Interviewer: How does a nanobody grip a surface where small greasy patches lie among charged and polar side chains? That is the problem posed by this site on a DUF7480 domain-containing protein from Enterobacterales.

The target sequence is: MITMRKLFFILPLLLSGCFHLGDPRAKIYNASAVVVANHICVLIQPQGDEKMVNLTIDEAGKEDSILNKIYDAGGVAVSADKCIPTYNYPFKSGHTYNVSITLRSQDKKRKGIVPTARLYDISFTLTGKDEELVISSIN

The starting nanobody is: QLQLVESGGGLVQAGGSMRLSCAASRNVNIHRAGWHRQAPGKQRELVAKINRHGTYYADSVKGRFTISRDNTKNTVYLQMNSLKVEDTAVYYCAARDIEGFKTYWGQGTQVTVSS

This is the structural model for those sequences.
């Protein structure tokens, strides 16, 4: 007479530890800056069909110094050989400024590819005269 | 959907220390974040900002407060030392969205400094 013995059953605890595997964050790249005819020329390297959808300019440590441009209709055209528009922002000698640019690909947005955006930023300090600005450091 | 959550506020005696935390959702870019405060009857004012290139402080808190971030926890901190009664306010963290369009604000956390 043979006695059947226990079946080990392991009920796996179905933990869907569906935790936030993050969406890839938009990467941040270094812009460059030069002075051209006493204007600050910020340069970036767009990829594919990227357009600029946001521009910010602010002075370090000053709350009321921000310029913030948000562009509708998928953004405005940009290229690596053209300065980012600064809208006559009042750059002054002896001050430090931050510029941030957001680029978005409409093609990636339509295809659901994430991230759809890349950021460029730069921090720089100006010296010289206000009519003869010089970039003294770039951070 | 709540994007920023402040914590760590409360009551502290003058000369004490307190650390505020701001936990961000993944769609918020903590590389451009800041702390603001609003005392009763006053306008909201910048306390500290952080970006990839450095940190910036209001003159009233320089040397006493330190902003920092922990990228692994998607969290921004404000370490407040040598607290004064004048530091009593609701403290708000702010950060930009991941694509840079919008500033998200937390609900605020009360800091009360008693003499």
């Amino acid at each position: 007479m043979i006695t059947m013995r226990k079946l080990f059953f392991i009920l796996p605890l179905l933990l869907s530890g569906c935790f936030h595997l993050g969406d890839p964050r938009a990467k941040i790249y270094n812009a460059s800056a030069v002075v051209v005819a006493n204007h600050i020329c910020v340069l970036i390297q767009p990829q594919g069909d990227e357009k600029m959808v946001n521009l910010t300019i602010d002075e370090a440590g000053k709350e009321d110094s921000i310029l913030n441009k948000i562009y509708d209709a998928g953004g405005v055209a940009v290229s690596a050989d053209k300065c980012i528009p600064t809208y006559n922002y009042p750059f002054k000698s002896g001050h430090t400024y931050n510029v941030s640019i957001t680029l978005r690909s409409q093609d990636k947005k339509r295809k659901g590819i994430v991230p759809t955006a890349r950021l460029y930023d730069i921090s720089f300090t100006l010296t010289g005269k206000d009519e003869e600005l010089v970039i003294s450091s770039i951070n | 959907q709540l994007q920023l959550v402040e914590s760590g506020g409360g009551l502290v005696q003058a000369g004490g220390s307190m650390r505020l935390s701001c936990a961000a959702s993944r769609n918020v870019n903590i590389h451009r974040a800041g702390w603001h405060r609003q005392a009763p009857g006053k306008q909201r004012e910048l306390v500290a900002k952080i970006n990839r290139h450095g940190t910036y402080y209001a003159d009233s808190v320089k040397g006493r407060f330190t902003i920092s971030r922990d990228n692994t926890k998607n969290t921004v901190y404000l370490q407040m030392n040598s607290l004064k009664v004048e530091d009593t306010a609701v403290y708000y963290c702010a950060a930009r969205d991941i694509e840079g369009f919008k500033t998200y604000w937390g609900q605020g956390t009360q800091v009360t400094v008693s003499s």

Designer: It must cover the nonpolar patches while finding partners for the polar groups it buries. Every structure and effect described here is computed, not measured. Numbering runs sequentially along each chain, without an antibody scheme.

Interviewer: What does Asn29Thr do in the binder's CDR1?

Designer: Asn29 only grazes target Ile28 and Leu119. With threonine, predicted affinity increases, and this becomes the best design so far. Thr29 hydrogen bonds to the backbone of target Ala26 and rests against Ile28, while binder His31 gains a hydrogen bond to target Asp121. Threonine's hydroxyl and methyl probably suit this mixed surface.

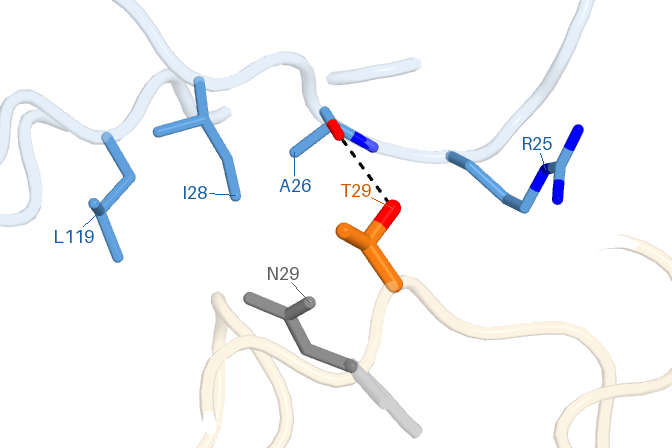
Asn29Thr is shown with the old side chain gray, the new one orange, and target Ala26, Ile28 and Leu119 blue. Only one of the repeated predictions is pictured each time, with dashes for its possible hydrogen bonds; the description keeps to bonds found in a majority of the models.

Interviewer: Building on that, what about His53Tyr in CDR2?

Designer: His53 hydrogen bonds to target Asp121 and lies against Ile122, Ser123 and Asn139. The mutant's predicted affinity is far lower. No reliable binding arrangement emerges, so I can only infer that the larger ring fits poorly.

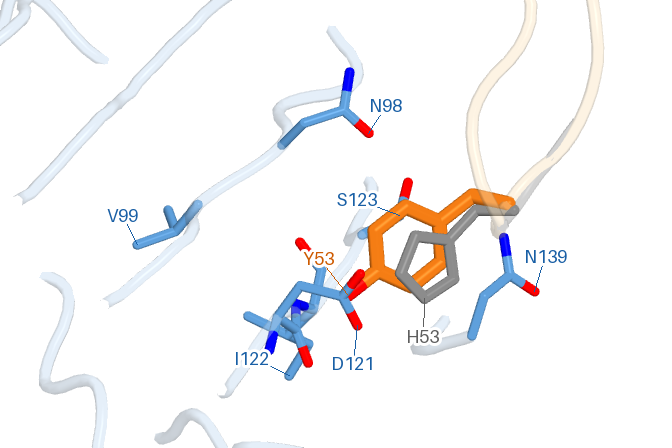
His53Tyr is overlaid on the earlier pose beside target Asp121, Ser123 and Asn139.

Interviewer: And His53Tyr together with Ile98Val in CDR3?

Designer: His53 has those same partners, while Ile98 covers target Ala26, Ile28 and Leu119 and bonds through its backbone to Thr102. The pair underperforms badly in silico, with no dependable pose. Tyrosine alone does likewise, so we learn little about valine.

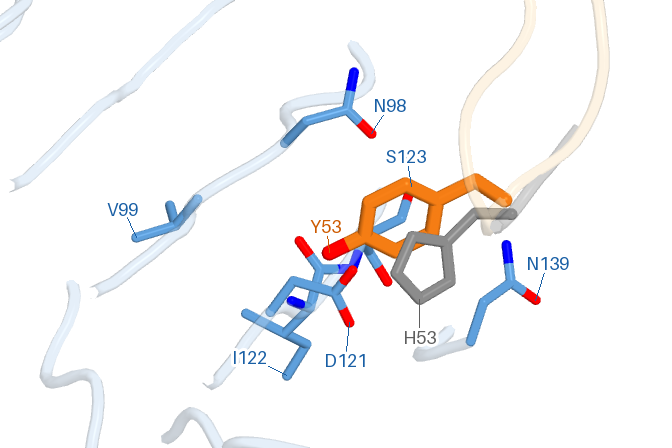
His53Tyr from this pair is placed on the earlier pose near target Asp121, Ile122 and Asn139.

Interviewer: What happens with His31Val in CDR1?

Designer: His31 touches target Leu119 and hydrogen bonds to Asp121. Predicted affinity decreases. Val31 still meets target Leu119, but its side chain cannot hydrogen bond, which is the likely cost.

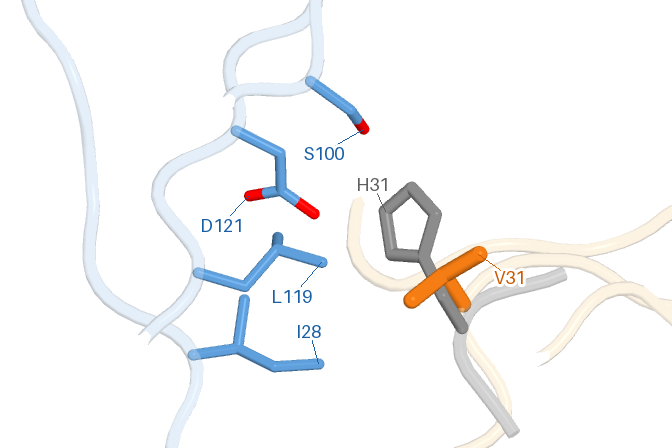
His31Val appears with target Ile28, Leu119 and Asp121.

Interviewer: How does Arg52Asn in CDR2 fare?

Designer: Arg52 forms a salt bridge with target Asp121, hydrogen bonds to Asn30 and leans on Ile28. The mutant is far inferior by the score and cannot be placed with confidence. Asparagine presumably lacks the reach and charge for that job.

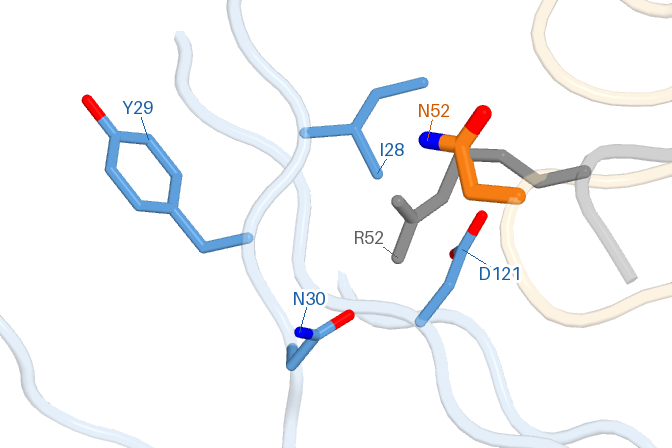
Arg52Asn is drawn beside target Ile28, Asn30 and Asp121.

Interviewer: What about Asn51Ile in CDR2 with Arg96Asn in CDR3?

Designer: Asn51 brushes target Asn98, and Arg96 hydrogen bonds to target Asn68. Predicted affinity decreases sharply. The pose is uncertain, and I cannot say which substitution is responsible.

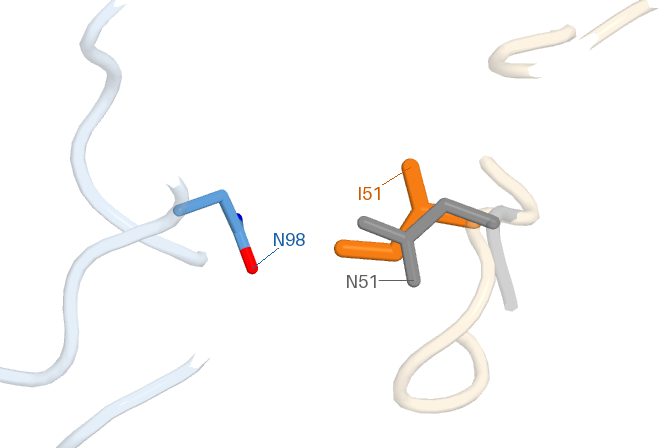
Asn51Ile is superimposed on the earlier pose near target Asn98.

Interviewer: Suppose Asn27Glu in CDR1 comes with Ile98Gln.

Designer: Asn27 rests on target Arg25, and Ile98 on the target's Ala26, Ile28 and Leu119 patch. This mutant underperforms in silico. Glu27 makes a salt bridge with target Arg25, but Gln98 only skims the surface. Binder Thr29 loses its contacts, and His31 its hydrogen bond. A polar group on that greasy patch may cost more than the bridge returns, though the two effects are not separated.

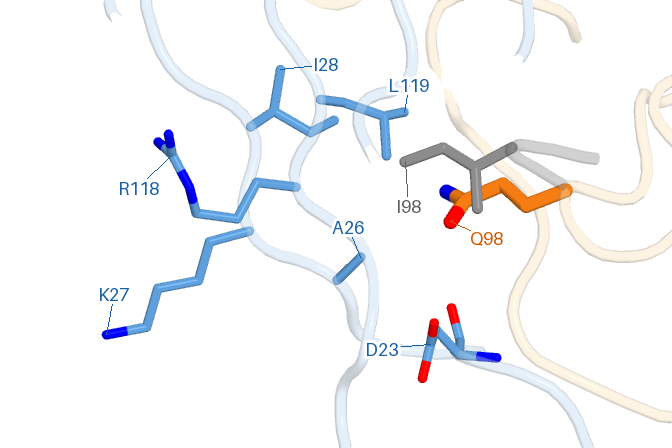
Ile98Gln is shown with target Asp23, Ala26, Ile28 and Leu119.

Interviewer: And His53Arg with Arg96Asn?

Designer: The old residues hydrogen bond to target Asp121 and Asn68, respectively. Predicted affinity is lower than for the best design so far. Arg53 forms a salt bridge with target Asp121 and bonds to Asn30 and Asn139, but binder Asn96 finds no lasting partner and His31 loses its hydrogen bond. Those losses may outweigh the gains, but neither substitution can be blamed alone.

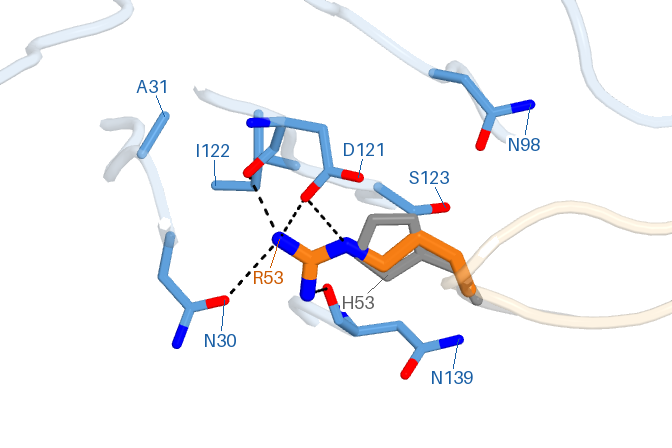
His53Arg appears among target Asn30, Asp121, Ser123 and Asn139.

Interviewer: What comes of Ile98Val with Phe101Val, both in CDR3?

Designer: Ile98 sits on the nonpolar patch, while Phe101 lies against target Val53, Asn54 and Ile70 and bonds through its backbone to Asn68. The mutant is superior by the score, so both valines join Thr29 in the best design so far. Val98 keeps the patch and adds target Arg118, and Val101 retains target Asn54 and Ile70. Binder Glu99 gains backbone-mediated hydrogen bonds with target Arg104 and Thr116. Smaller side chains may let the loop settle better, though the credit belongs to the pair.

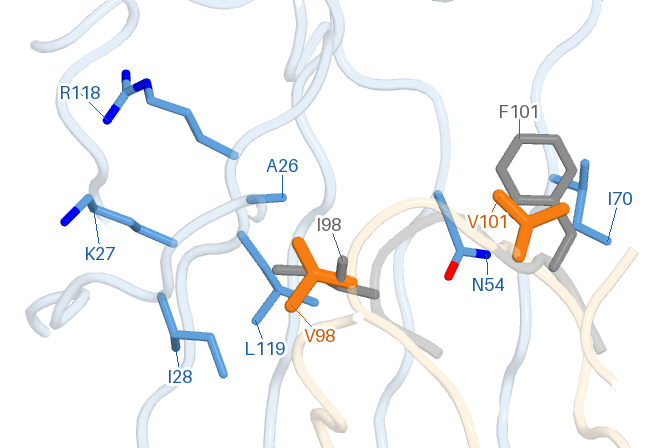
Ile98Val and Phe101Val are drawn with target Ala26, Ile28, Asn54, Ile70, Arg118 and Leu119.

Interviewer: On that background, what do His53Tyr and Arg96Asn do?

Designer: His53 hydrogen bonds to target Asp121 and Asn139, and Arg96 now to target Asn54. Predicted affinity is much lower, and no trustworthy pose results. Both substitutions replace hydrogen-bonding residues, so either could contribute.

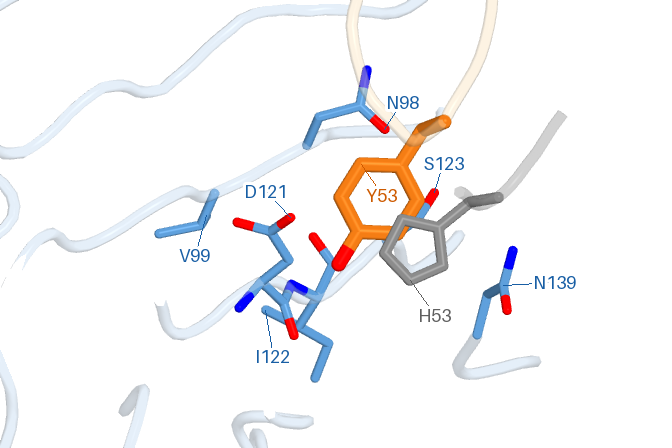
His53Tyr is shown near target Asp121, Ser123 and Asn139.

Interviewer: And His53Tyr by itself here?

Designer: His53 again starts among target Asp121, Ile122, Ser123 and Asn139. The mutant is greatly inferior by the score, with its placement unresolved. Tyrosine is therefore enough for a large loss even with binder Arg96 intact.

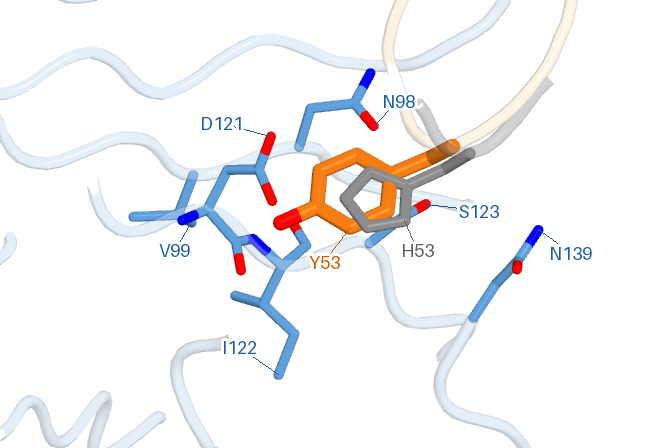
His53Tyr is laid over the earlier pose beside target Asp121, Ile122 and Asn139.

Interviewer: How does His31Val behave alongside the CDR3 valines?

Designer: His31 now touches target Ile28 as well as Leu119, and still bonds to Asp121. Predicted affinity decreases steeply. Val31 keeps only target Leu119, and binder Glu99 loses a hydrogen bond to target Thr116. The penalty may be larger because histidine does more in this design.

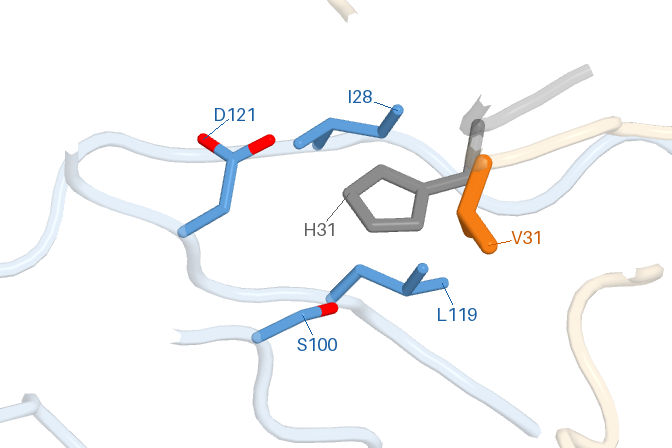
His31Val is pictured with target Ile28, Ser100, Leu119 and Asp121.

Interviewer: What about Arg32Lys in CDR1 with Val98Asp?

Designer: Arg32 has a salt bridge to target Asp58, and Val98 contacts target Ala26, Ile28, Arg118 and Leu119. In silico, the pair underperforms. Lys32 preserves the bridge and bonds to target Thr56. Asp98 keeps only target Ala26, bonding to its backbone, and binder His31 loses its hydrogen bond. Lost nonpolar packing is a plausible cause, although aspartate is not tested alone.

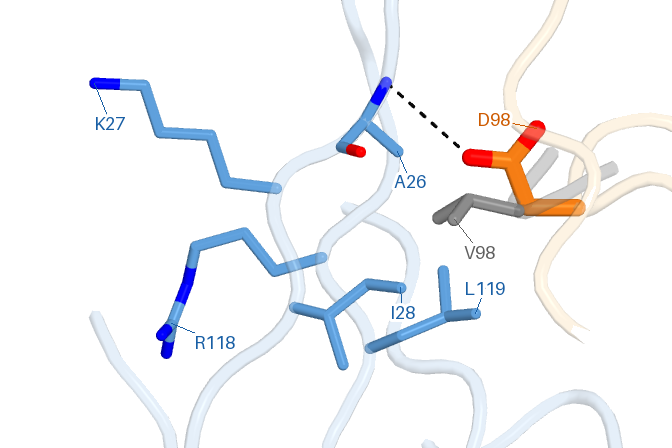
Val98Asp appears beside target Ala26, Ile28, Arg118 and Leu119.

Interviewer: And Thr29Asp combined with Arg52Lys?

Designer: Thr29 engages target Ala26 and Ile28, while Arg52 spans target Ile28, Asn30 and Asp121. Predicted affinity is far lower, with no credible pose to inspect. Aspartate lacks threonine's methyl, and lysine lacks arginine's broad hydrogen-bonding head, so either might matter.

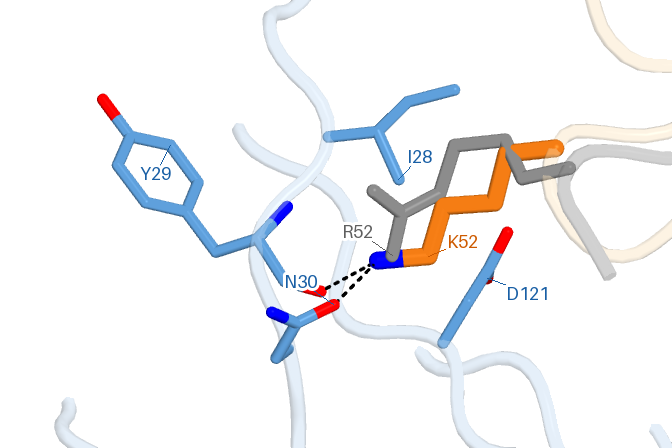
Arg52Lys is drawn with target Ile28, Asn30 and Asp121.

Interviewer: What does Gly100Thr do in CDR3?

Designer: Gly100 has no persistent contact with the target. The mutant outperforms the best design so far by a wide margin in silico and replaces it. Thr100 merely brushes target Arg104. Binder Val101 trades target Ile70 for Thr102, and binder Thr29 adds packing against target Ala26. These contacts hardly explain so large a gain, but replacing flexible glycine may steady the loop.

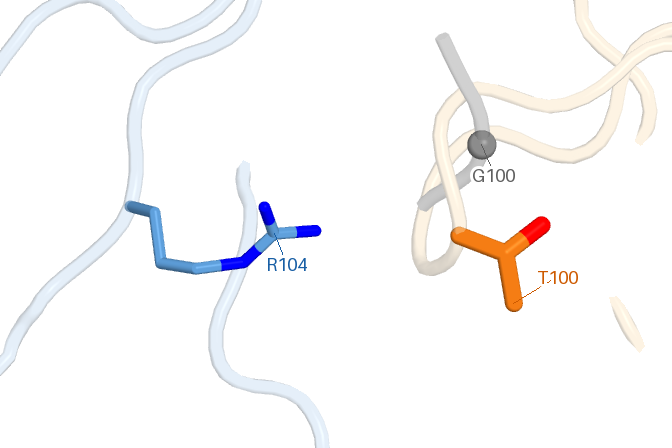
Gly100Thr is shown next to target Arg104.

Interviewer: And Val28Thr in CDR1?

Designer: Val28 makes only glancing contact with target Arg25. Predicted affinity is essentially unchanged, and valine stays. Thr28 makes the same faint contact, suggesting that a similarly shaped side chain matters little here.

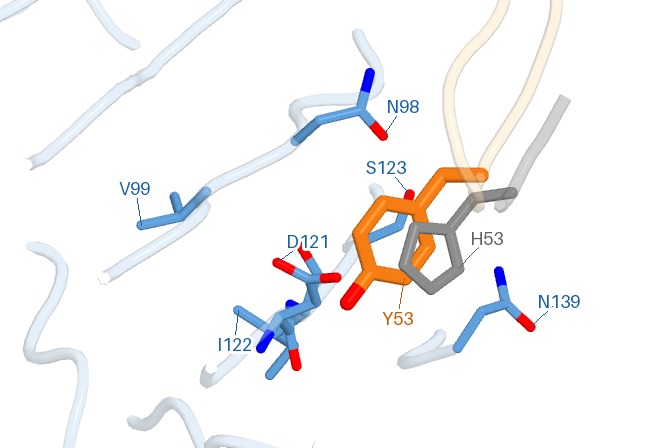
His53Tyr is shown with target Asp121, Ile122, Ser123 and Asn139.

Interviewer: What about His31Val with His53Tyr, also on the Thr100 design?

Designer: Both histidines hydrogen bond to target Asp121, with His31 also covering target Ile28 and Leu119. This mutant, which precedes Val28Thr in the series, is far inferior by the score and has no reliable pose. That agrees with each substitution's effect alone and probably reflects lost support around target Asp121.

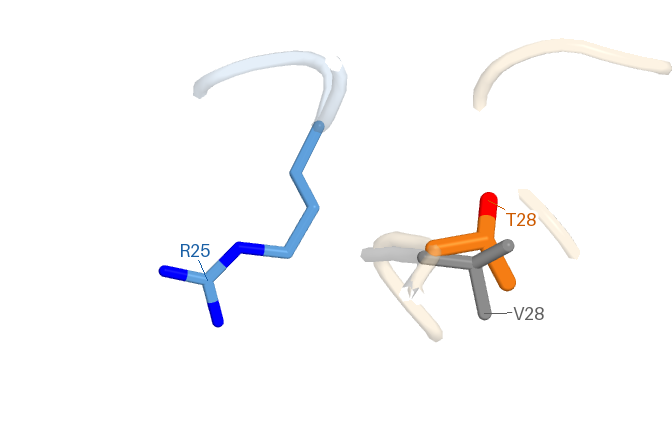
Val28Thr is shown beside target Arg25.

Interviewer: Which design comes out best overall?

Designer: The one carrying Asn29Thr, Ile98Val, Gly100Thr and Phe101Val. Its predicted affinity is far higher than the starting nanobody's, and its interface is modelled with confidence.

Its sequence is: QLQLVESGGGLVQAGGSMRLSCAASRNVTIHRAGWHRQAPGKQRELVAKINRHGTYYADSVKGRFTISRDNTKNTVYLQMNSLKVEDTAVYYCAARDVETVKTYWGQGTQVTVSS

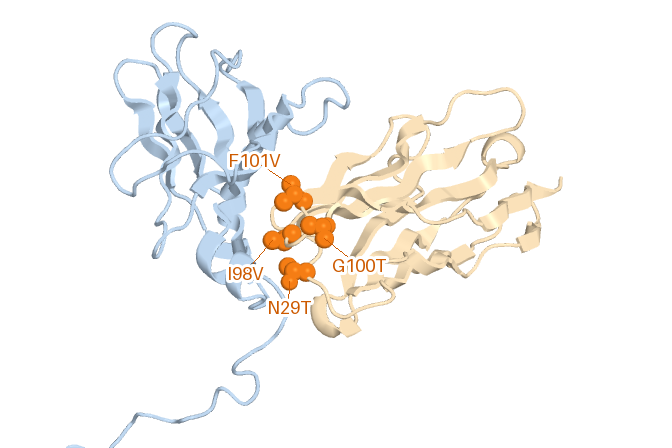
The whole final complex shows the target in pale blue, the binder in pale orange, and the changed side chains as orange spheres.

Interviewer: So what does this target want from a binder?

Designer: The predictions favor surrounding target Asp121 with binder His31, Arg52 and His53, each combining polar bonding with packing. For the target's Ala26, Ile28 and Leu119 patch, they favor threonine at binder position 29 and a compact nonpolar residue at 98. In the rest of CDR3, they favor Thr100 over glycine and Val101 paired with Val98, while Arg96 and Glu99 supply hydrogen bonds.

They argue against valine at binder position 31, asparagine at 52 and tyrosine at 53. Less firmly, because the evidence comes from paired substitutions, they discourage polar or charged residues at 98 and shortening Arg96. A new salt bridge is no assurance of higher predicted affinity when existing contacts are lost along with it.